Biochemist: A leucine near the end of a target helix offers this binder both its side chain and its backbone. The target is a ParE-like toxin domain-containing protein from Thermosynechococcus, and the binder is an 84-residue helical minibinder.

Target: MCHRCAQLAQAKALEAAQREKARLARQEWQASFASDVVDLRGLPKEIVLKARQVIAQLLAGADYRQFKGKRLNHDRQVISIPLNYHYRLVCYDTGDRIEPRSVLSHEAYNVKKPLA

Starting binder: HRFIRMAQRSLAEAARLDREAKTIESVERAIRFVRMMYKRVSEAIEKEKDEGNLEALQALANGFAMYVKKFYARLNRLKREANQ

Backbone model:
């Protein structure tokens, strides 16, 4: 086998290995959603990671106010927690614990709140 | 210090429960245990002034919160399976 042919074969093998590593990472990421207590599919990765962190602490008993969460005026059992300027985590206070329910985009959330 | 060492052993216990808790009842007990430990660590954080101790306590709180999330996800799955 000539030297050039060997170099091409090695480069091809490295590219194949990188593609397989990326494929496995995507598969693992998609599978990770099955263990979430709230459906986080389709959200930006940074929002998924932030939501998971906040949800874990809320389930453990953390005070929602430490995340700048607030009760809704029209339904005091509903708590809204900003994940960033674009997304909010919506939770329900069962009396026994704070139960995370959904993540809403800023646009969907603002339709539900009247402007002052 | 003494509380931090006890909390570290409790985190190891949470890891054992993660491997062993397979029934709804055992997962519910694990949740109560880990939530209790998270609360105690959080209270300790509020009173602690040493930077090194605060760092250790925060790592413990993060660890217990991770296990609570894992156990709740497991509990939800077990309850869905029991209803099928």
């Amino acid at each position: 086998m000539c030297h050039r042919c060997a170099q091409l074969a090695q480069a091809k093998a490295l590219e194949a290995a990188q593609r397989e590593k990326a494929r496995l990472a995507r598969q693992e990421w998609q599978a990770s959603f099955a263990s979430d207590v709230v459906d986080l599919r389709g959200l930006p990765k940074e929002i998924v990671l932030k939501a998971r962190q906040v949800i874990a602490q809320l389930l453990a008993g953390a005070d929602y106010r430490q995340f700048k969460g607030k009760r809704l005026n029209h339904d005091r059992q509903v708590i809204s927690i900003p994940l960033n300027y674009h997304y909010r985590l919506v939770c329900y206070d069962t009396g026994d614990r704070i139960e995370p329910r959904s993540v809403l985009s800023h646009e969907a959330y603002n339709v539900k709140k009247p402007l002052a | 210090h003494r509380f931090i060492r006890m909390a570290q052993r409790s985190l190891a216990e949470a890891a054992r429960l993660d491997r062993e808790a397979k029934t709804i009842e055992s997962v519910e007990r694990a949740i109560r245990f880990v939530r209790m430990m998270y609360k105690r660590v959080s209270e300790a954080i509020e009173k602690e002034k040493d930077e090194g101790n605060l760092e250790a306590l925060q790592a413990l709180a993060n660890g217990f919160a991770m296990y609570v999330k894992k156990f709740y996800a497991r509990l939800n799955r077990l309850k869905r399976e029991a209803n099928q």

How do they meet?

Structural biologist: The binder's second and third helices lie against that leucine, Leu59, and the target helix carrying it, beside a loop containing Asp36 and Val37. All structures and binding effects here are predictions, with no binder made or tested.

Biochemist: Binder Tyr38, on the second helix, rests against target Ala60. What does Tyr38→Arg do?

Structural biologist: It is predicted to impair binding severely, and no reliable bound arrangement emerges. A flexible, charged side chain may be a poor cover for alanine's methyl group. The start remains the running best.

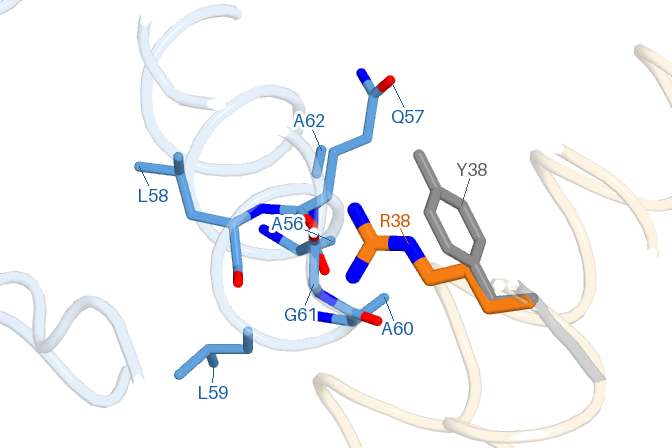
Binder Tyr38→Arg is overlaid on the earlier pose near target Gln57 and Ala60, with the old side chain gray, the new one orange and target residues blue. Throughout, dashed lines are the polar contacts of just the one model drawn; the text goes by what most predictions agree on, which may be fewer bonds.

Biochemist: What about Tyr38→Phe with Ala15→Gly, at a first-helix position lacking steady target contact?

Structural biologist: The pair is expected to reduce affinity, and the binder's placement becomes uncertain. Glycine could loosen its helix, but this candidate cannot separate that from the loss of tyrosine's hydroxyl.

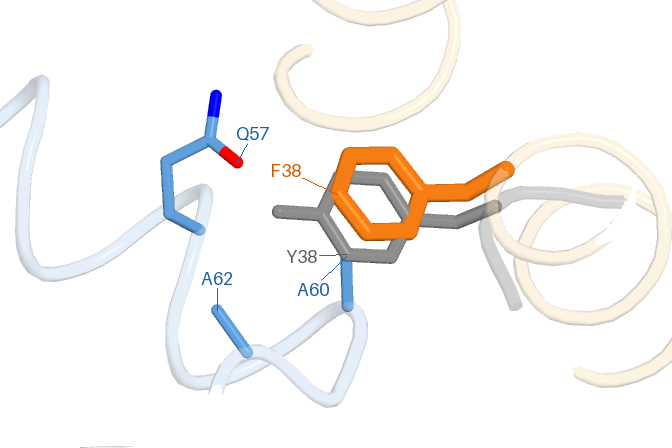
Binder Tyr38→Phe appears with target Gln57, Ala60 and Ala62.

Biochemist: Binder Tyr72, on the third helix, lies against target Leu59. Suppose Tyr72→Leu accompanies Tyr38→Phe?

Structural biologist: That is predicted to destabilize the complex greatly, leaving no dependable contacts to read. Leucine might cover Leu59 less well than a broad ring, though either replacement could contribute. Neither is kept.

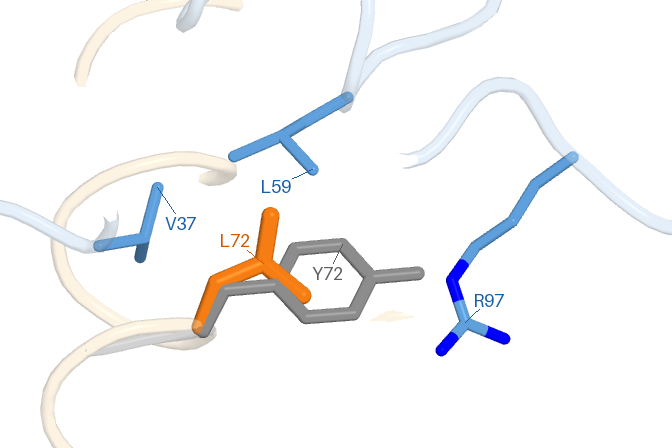
Binder Tyr72→Leu is overlaid on the earlier pose beside target Val37, Leu59 and Arg97.

Biochemist: Binder Lys69, also on the third helix, touches target Ala56 and sits near the positive charge of Arg52. How does Lys69→Tyr fare?

Structural biologist: It is expected to enhance affinity greatly and becomes the running best. The tyrosine hydrogen-bonds to target Asp36 and nestles against Asp36, Arg52, Ile55 and Ala56. The likely benefit is that a repulsion disappears while a rigid ring with a polar tip spans the target's helix and loop.

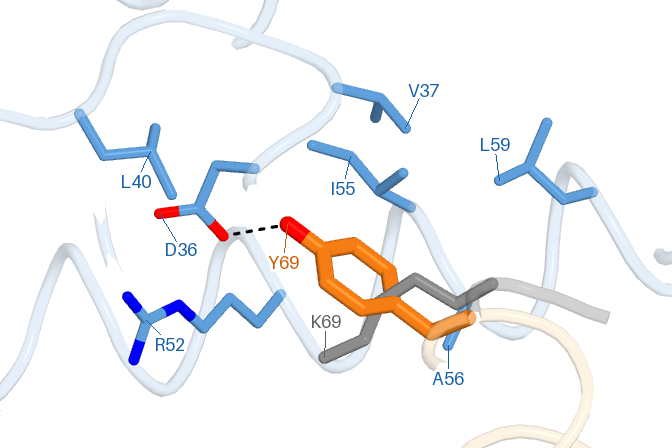
Binder Lys69→Tyr is shown among target Asp36, Arg52, Ile55 and Ala56.

Biochemist: In that design, binder Tyr38 hydrogen-bonds to target Gln57 and touches Gln57, Ala60 and Ala62. Its second-helix neighbor Arg35 hydrogen-bonds to the backbone of target Leu59 and leans on Ala60. What follows from Arg35→Leu with Tyr38→Arg?

Structural biologist: Together they are predicted to impair binding sharply, with no trustworthy docking. Leucine's side chain cannot make arginine's hydrogen bond, and arginine at 38 is already unfavorable in the starting design, so both may be responsible.

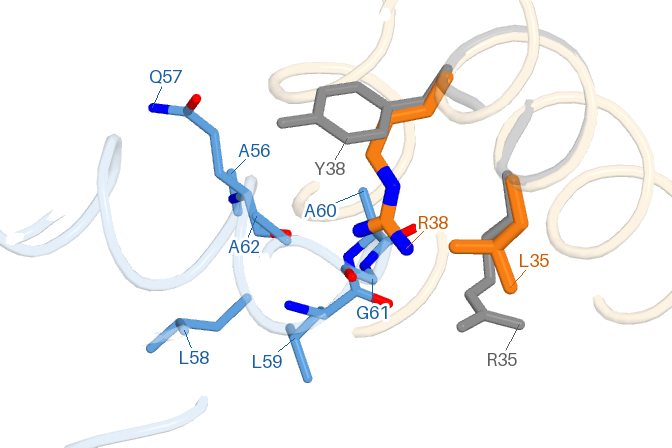
Binder Arg35→Leu and Tyr38→Arg are overlaid on the earlier pose near target Gln57, Leu59 and Ala60.

Biochemist: On the binder's third helix, Tyr72 meets target Leu59, while Asn76 just grazes target Val37. What of Tyr72→Phe with Asn76→Gln?

Structural biologist: This candidate is predicted to improve binding, so both replacements join Tyr69 in the running best. Each keeps its predecessor's contact. Elsewhere, binder Tyr69 gains a hydrogen bond to the backbone of target Val37, while binder Tyr38 and Ala73 lose their packing with target Ala62 and Ser35, respectively. A small settling toward the loop may explain it, but neither replacement can take the credit alone.

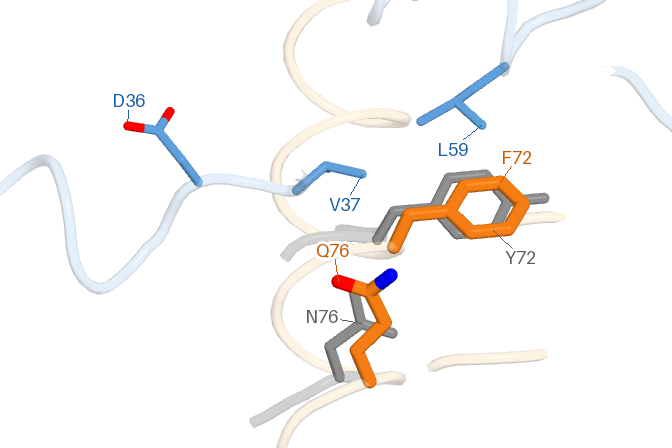
Binder Tyr72→Phe and Asn76→Gln appear with target Asp36, Val37 and Leu59.

Biochemist: So binder Arg35 bonds to the target helix, and Tyr69 to its loop. What happens with Arg35→Lys and Tyr69→Phe?

Structural biologist: They are expected to reduce affinity steeply, and the binder finds no convincing position. Both look conservative, yet phenylalanine lacks the hydrogen-bonding hydroxyl, and lysine lacks arginine's reach and flat guanidinium group. Either loss could matter.

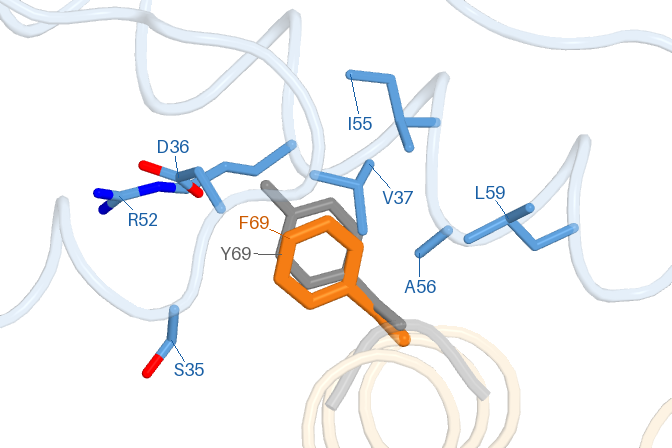
Binder Tyr69→Phe is shown near target Asp36, Val37 and Arg52.

Biochemist: Binder Arg35 and Tyr38 both touch target Ala60. How about Arg35→Phe with Tyr38→Val?

Structural biologist: The complex is predicted to be strongly destabilized, with its geometry unresolved. Possibly nonpolar side chains cannot make up for the missing backbone bond, or valine is too short to reach Ala60.

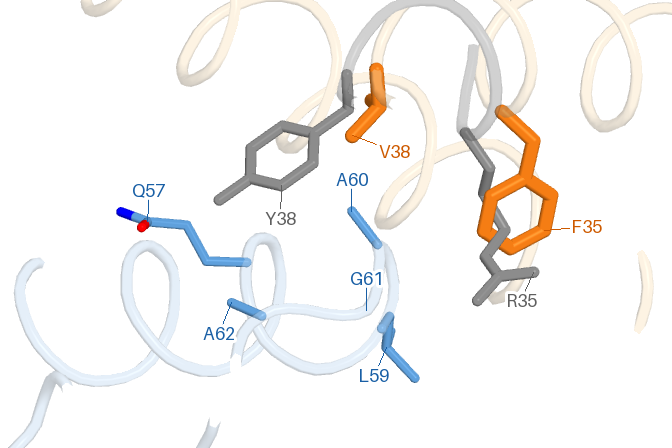
Binder Arg35→Phe and Tyr38→Val appear beside target Leu59, Ala60 and Ala62.

Biochemist: And Tyr38→Phe alone, at that Ala60 contact?

Structural biologist: Predicted binding is essentially unchanged, and the running best keeps tyrosine. Phenylalanine still covers target Ala60 and also reaches Ala62, suggesting that the ring matters and the hydroxyl is dispensable. That casts suspicion on Ala15→Gly and Tyr72→Leu in the earlier pairs, although those have the starting design as their background.

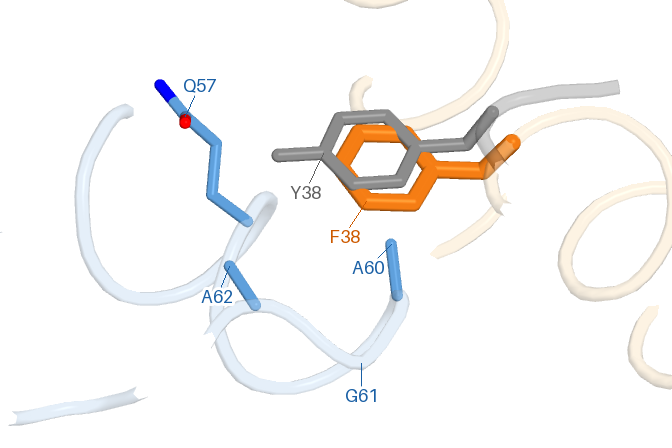
Binder Tyr38→Phe is shown with target Gln57, Ala60, Gly61 and Ala62.

Biochemist: Binder Val68 sits on the third helix against target Leu59 and Ala60. What does Val68→Ser do?

Structural biologist: Affinity is expected to stay about level, so valine remains. Serine retains both contacts and hydrogen-bonds to the backbone of target Ala56 and Ala60. Binder Tyr38 also picks up target Ala62, and binder Phe72 reaches target Arg97. These gains may only repay the cost of burying a hydroxyl and giving up nonpolar surface.

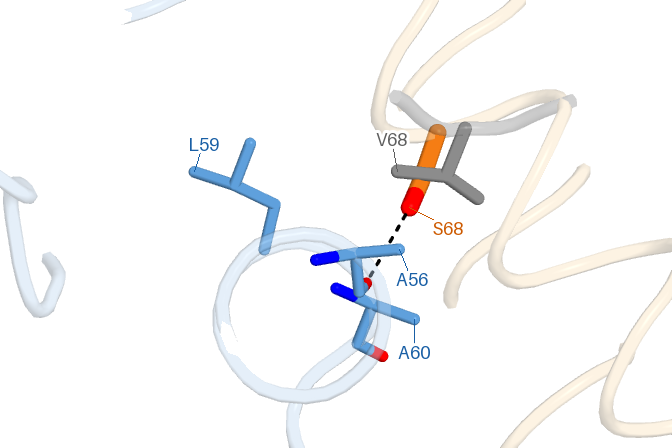
Binder Val68→Ser faces target Ala56, Leu59 and Ala60.

Biochemist: Binder Met66 only brushes target Arg52 and Ala56, which Tyr69 contacts along with the loop. What about Met66→Trp with Tyr69→Asp?

Structural biologist: Binding is predicted to be badly impaired, and no clear bound structure results. Aspartate might seem a partner for target Arg52, but it removes the ring and brings a negative charge toward target Asp36. Tryptophan's bulk could also interfere.

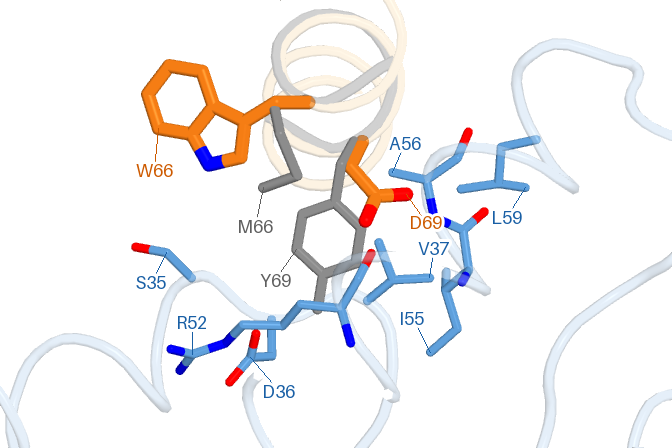
Binder Met66→Trp and Tyr69→Asp are overlaid on the earlier pose near target Asp36, Arg52 and Ala56.

Biochemist: Take Arg35→Met by itself, where the binder bonds to the backbone of target Leu59. What changes?

Structural biologist: That single replacement is expected to reduce affinity greatly. Methionine makes only glancing contact with target Leu59 and Ala60, and the hydrogen bond is gone. Backbone carbonyls near a helix's end often lack partners, which probably explains why a long, positive hydrogen-bond donor suits this spot.

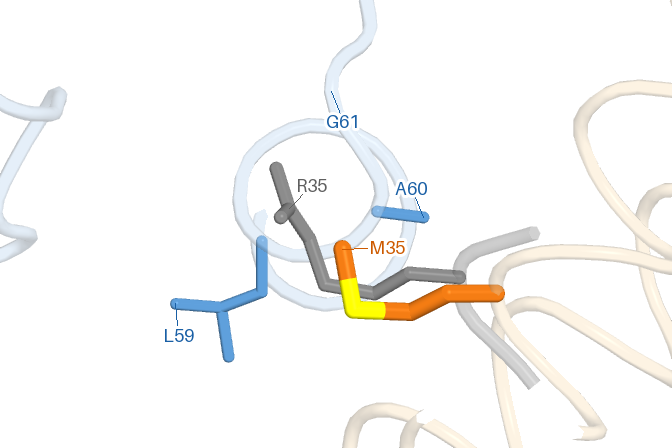
Binder Arg35→Met appears beside target Leu59, Ala60 and Gly61.

Biochemist: Binder Tyr69 hydrogen-bonds to target Asp36 and Val37. How does another polar side chain do, in Tyr69→Gln?

Structural biologist: It is predicted to destabilize the complex markedly. Glutamine touches target Ile55, Ala56 and Leu59 and bonds to the Ala56 backbone, while binder Phe72 gains target Arg97. But position 69 loses Asp36, Val37 and Arg52, so a bond to the helix seems no substitute for bridging to the loop.

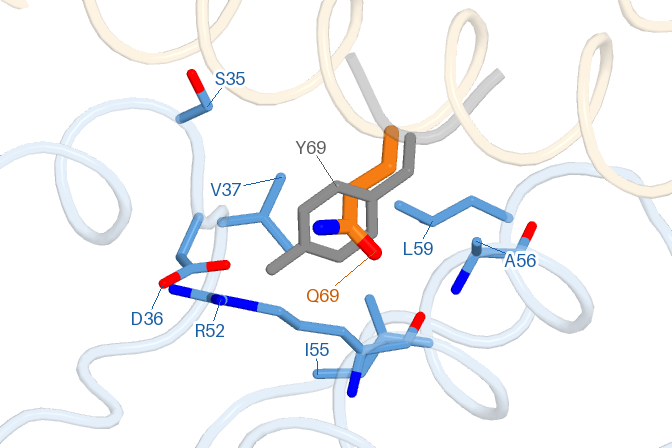
Binder Tyr69→Gln is shown among target Asp36, Val37, Ile55 and Ala56.

Biochemist: Binder Phe72 covers target Leu59, and binder Gln76 skims target Val37. What if the ring changes places, through Phe72→Ser and Gln76→Phe?

Structural biologist: This candidate is predicted to impair binding heavily. Serine hardly reaches Leu59, the new phenylalanine finds no steady partner, and binder Tyr69 loses its bond to the Val37 backbone. Uncovering Leu59 is a plausible cause, though the pair does not isolate it.

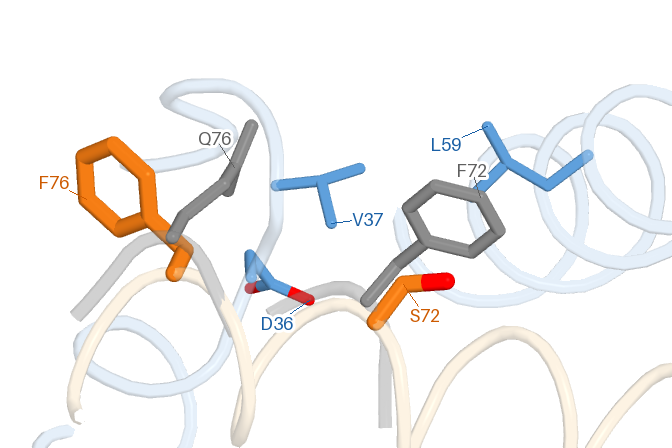
Binder Phe72→Ser and Gln76→Phe appear with target Asp36, Val37 and Leu59.

Biochemist: Binder Ala65, on the third helix, lies against target Ala56 and Gln57. What comes of Ala65→Gln?

Structural biologist: A large reduction in affinity is expected. Without a credible docked structure, contacts cannot explain it, but the helices may approach too closely here to admit glutamine.

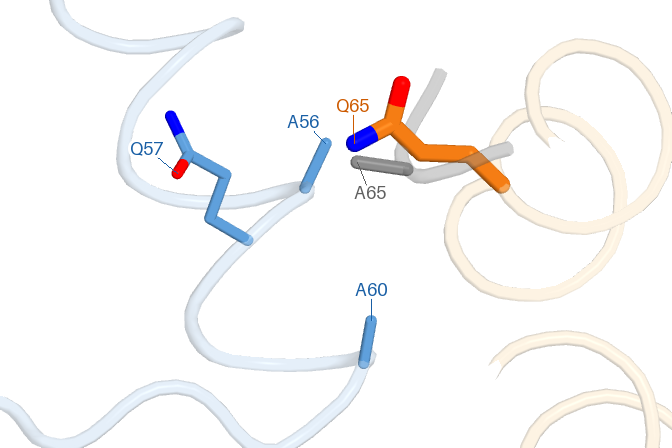
Binder Ala65→Gln faces target Ala56, Gln57 and Ala60.

Biochemist: Suppose the binder's tyrosines at target Ala60 and at the Asp36 loop change together, as Tyr38→Phe and Tyr69→Gln?

Structural biologist: The combination is predicted to destabilize the complex greatly. Phe38 holds on to target Ala60 and Phe72 gains target Arg97, but Gln69 touches only target Ala56 and Leu59. Given the single replacements, losing Tyr69 is the likely cause.

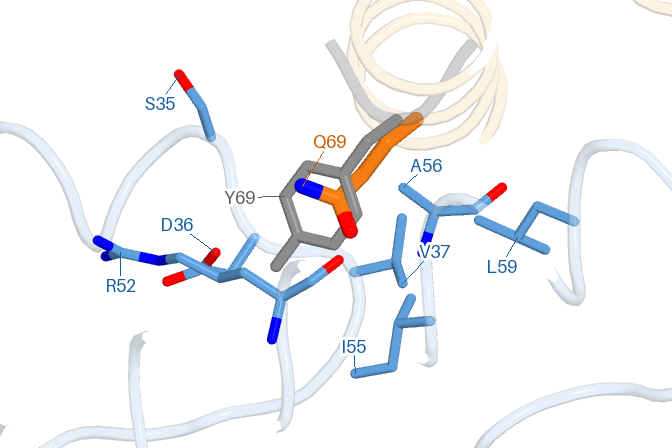
Binder Tyr69→Gln is shown near target Asp36, Ala56 and Leu59.

Biochemist: What about Val68→Phe, against target Leu59 and Ala60, with Gln76→Asp, at the fringe of target Val37?

Structural biologist: They are expected to reduce affinity drastically, and the binding mode is uncertain. Since position 68 accepts valine or serine, a ring may simply be too large there. Aspartate could also be unwelcome near the loop bearing target Asp36.

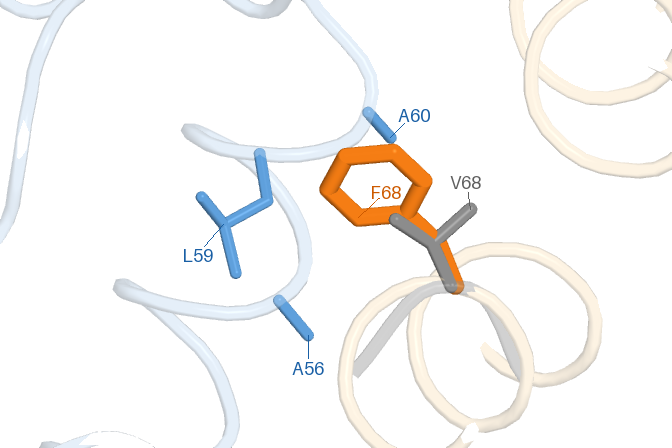
Binder Val68→Phe is overlaid on the earlier pose beside target Ala56, Leu59 and Ala60.

Biochemist: Binder Ala73 lightly touches target Ser35, Asp36 and Val37, a turn away from the loop-bound Tyr69. How do Tyr69→Arg and Ala73→Ser fare?

Structural biologist: The pair is predicted to impair binding severely. Arg69 forms a salt bridge with target Asp36 but lies against the like-charged Arg52, and Ser73 makes only faint contacts. Binder Arg35 and Tyr38 gain contacts, while Ala65 loses target Ala56 and Gln57, and Val68 loses target Ala60. Repulsion may shift the third helix and outweigh the salt bridge, though serine's share is unknown.

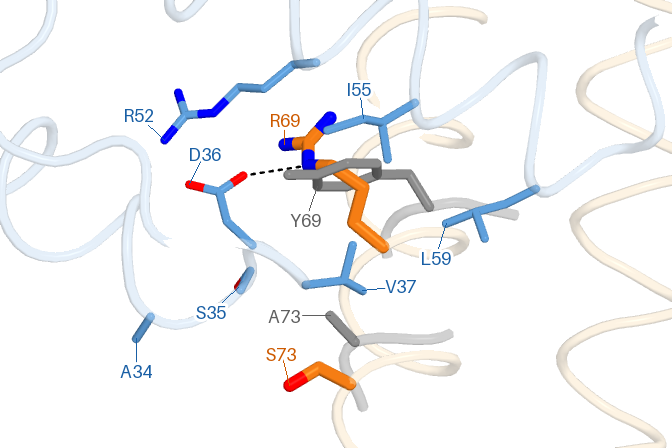
Binder Tyr69→Arg and Ala73→Ser appear with target Ser35, Asp36, Val37 and Arg52.

Biochemist: Which design comes out best overall?

Structural biologist: The one carrying Lys69→Tyr, Tyr72→Phe and Asn76→Gln. It is predicted to improve binding greatly over the start, and its interface is modelled with confidence.

Final binder: HRFIRMAQRSLAEAARLDREAKTIESVERAIRFVRMMYKRVSEAIEKEKDEGNLEALQALANGFAMYVYKFFARLQRLKREANQ

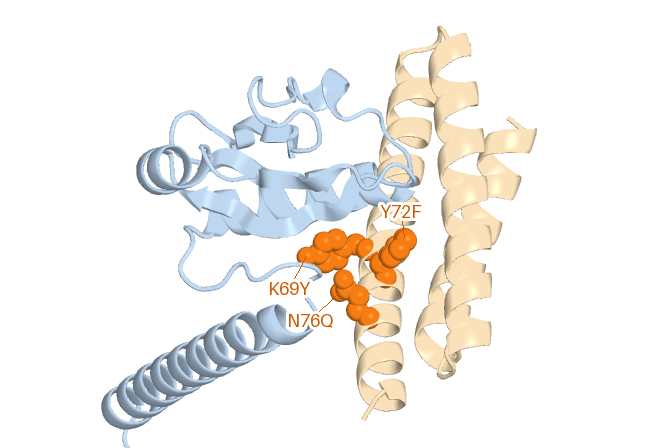
The whole final complex shows the target in pale blue and the binder in pale orange, with side chains that differ from the start as orange spheres.

Biochemist: What does this target want from a binder, then?

Structural biologist: The predictions favor tyrosine at binder position 69, with its ring against target Arg52, Ile55 and Ala56 and its hydroxyl reaching Asp36 and the Val37 backbone. They also favor arginine at 35 for the backbone of target Leu59, tyrosine or phenylalanine at 38 over target Ala60, and an aromatic ring at 72 over Leu59. Phenylalanine at 72 and glutamine at the peripheral position 76 are supported only as a pair.

Where the helices meet, the predictions favor small binder residues: alanine at 65, and valine or serine at 68. They argue against added bulk at 65 and probably 68, arginine at 38, a nonpolar side chain at 35, and glutamine or a charged residue at 69, even one that offers a salt bridge to target Asp36.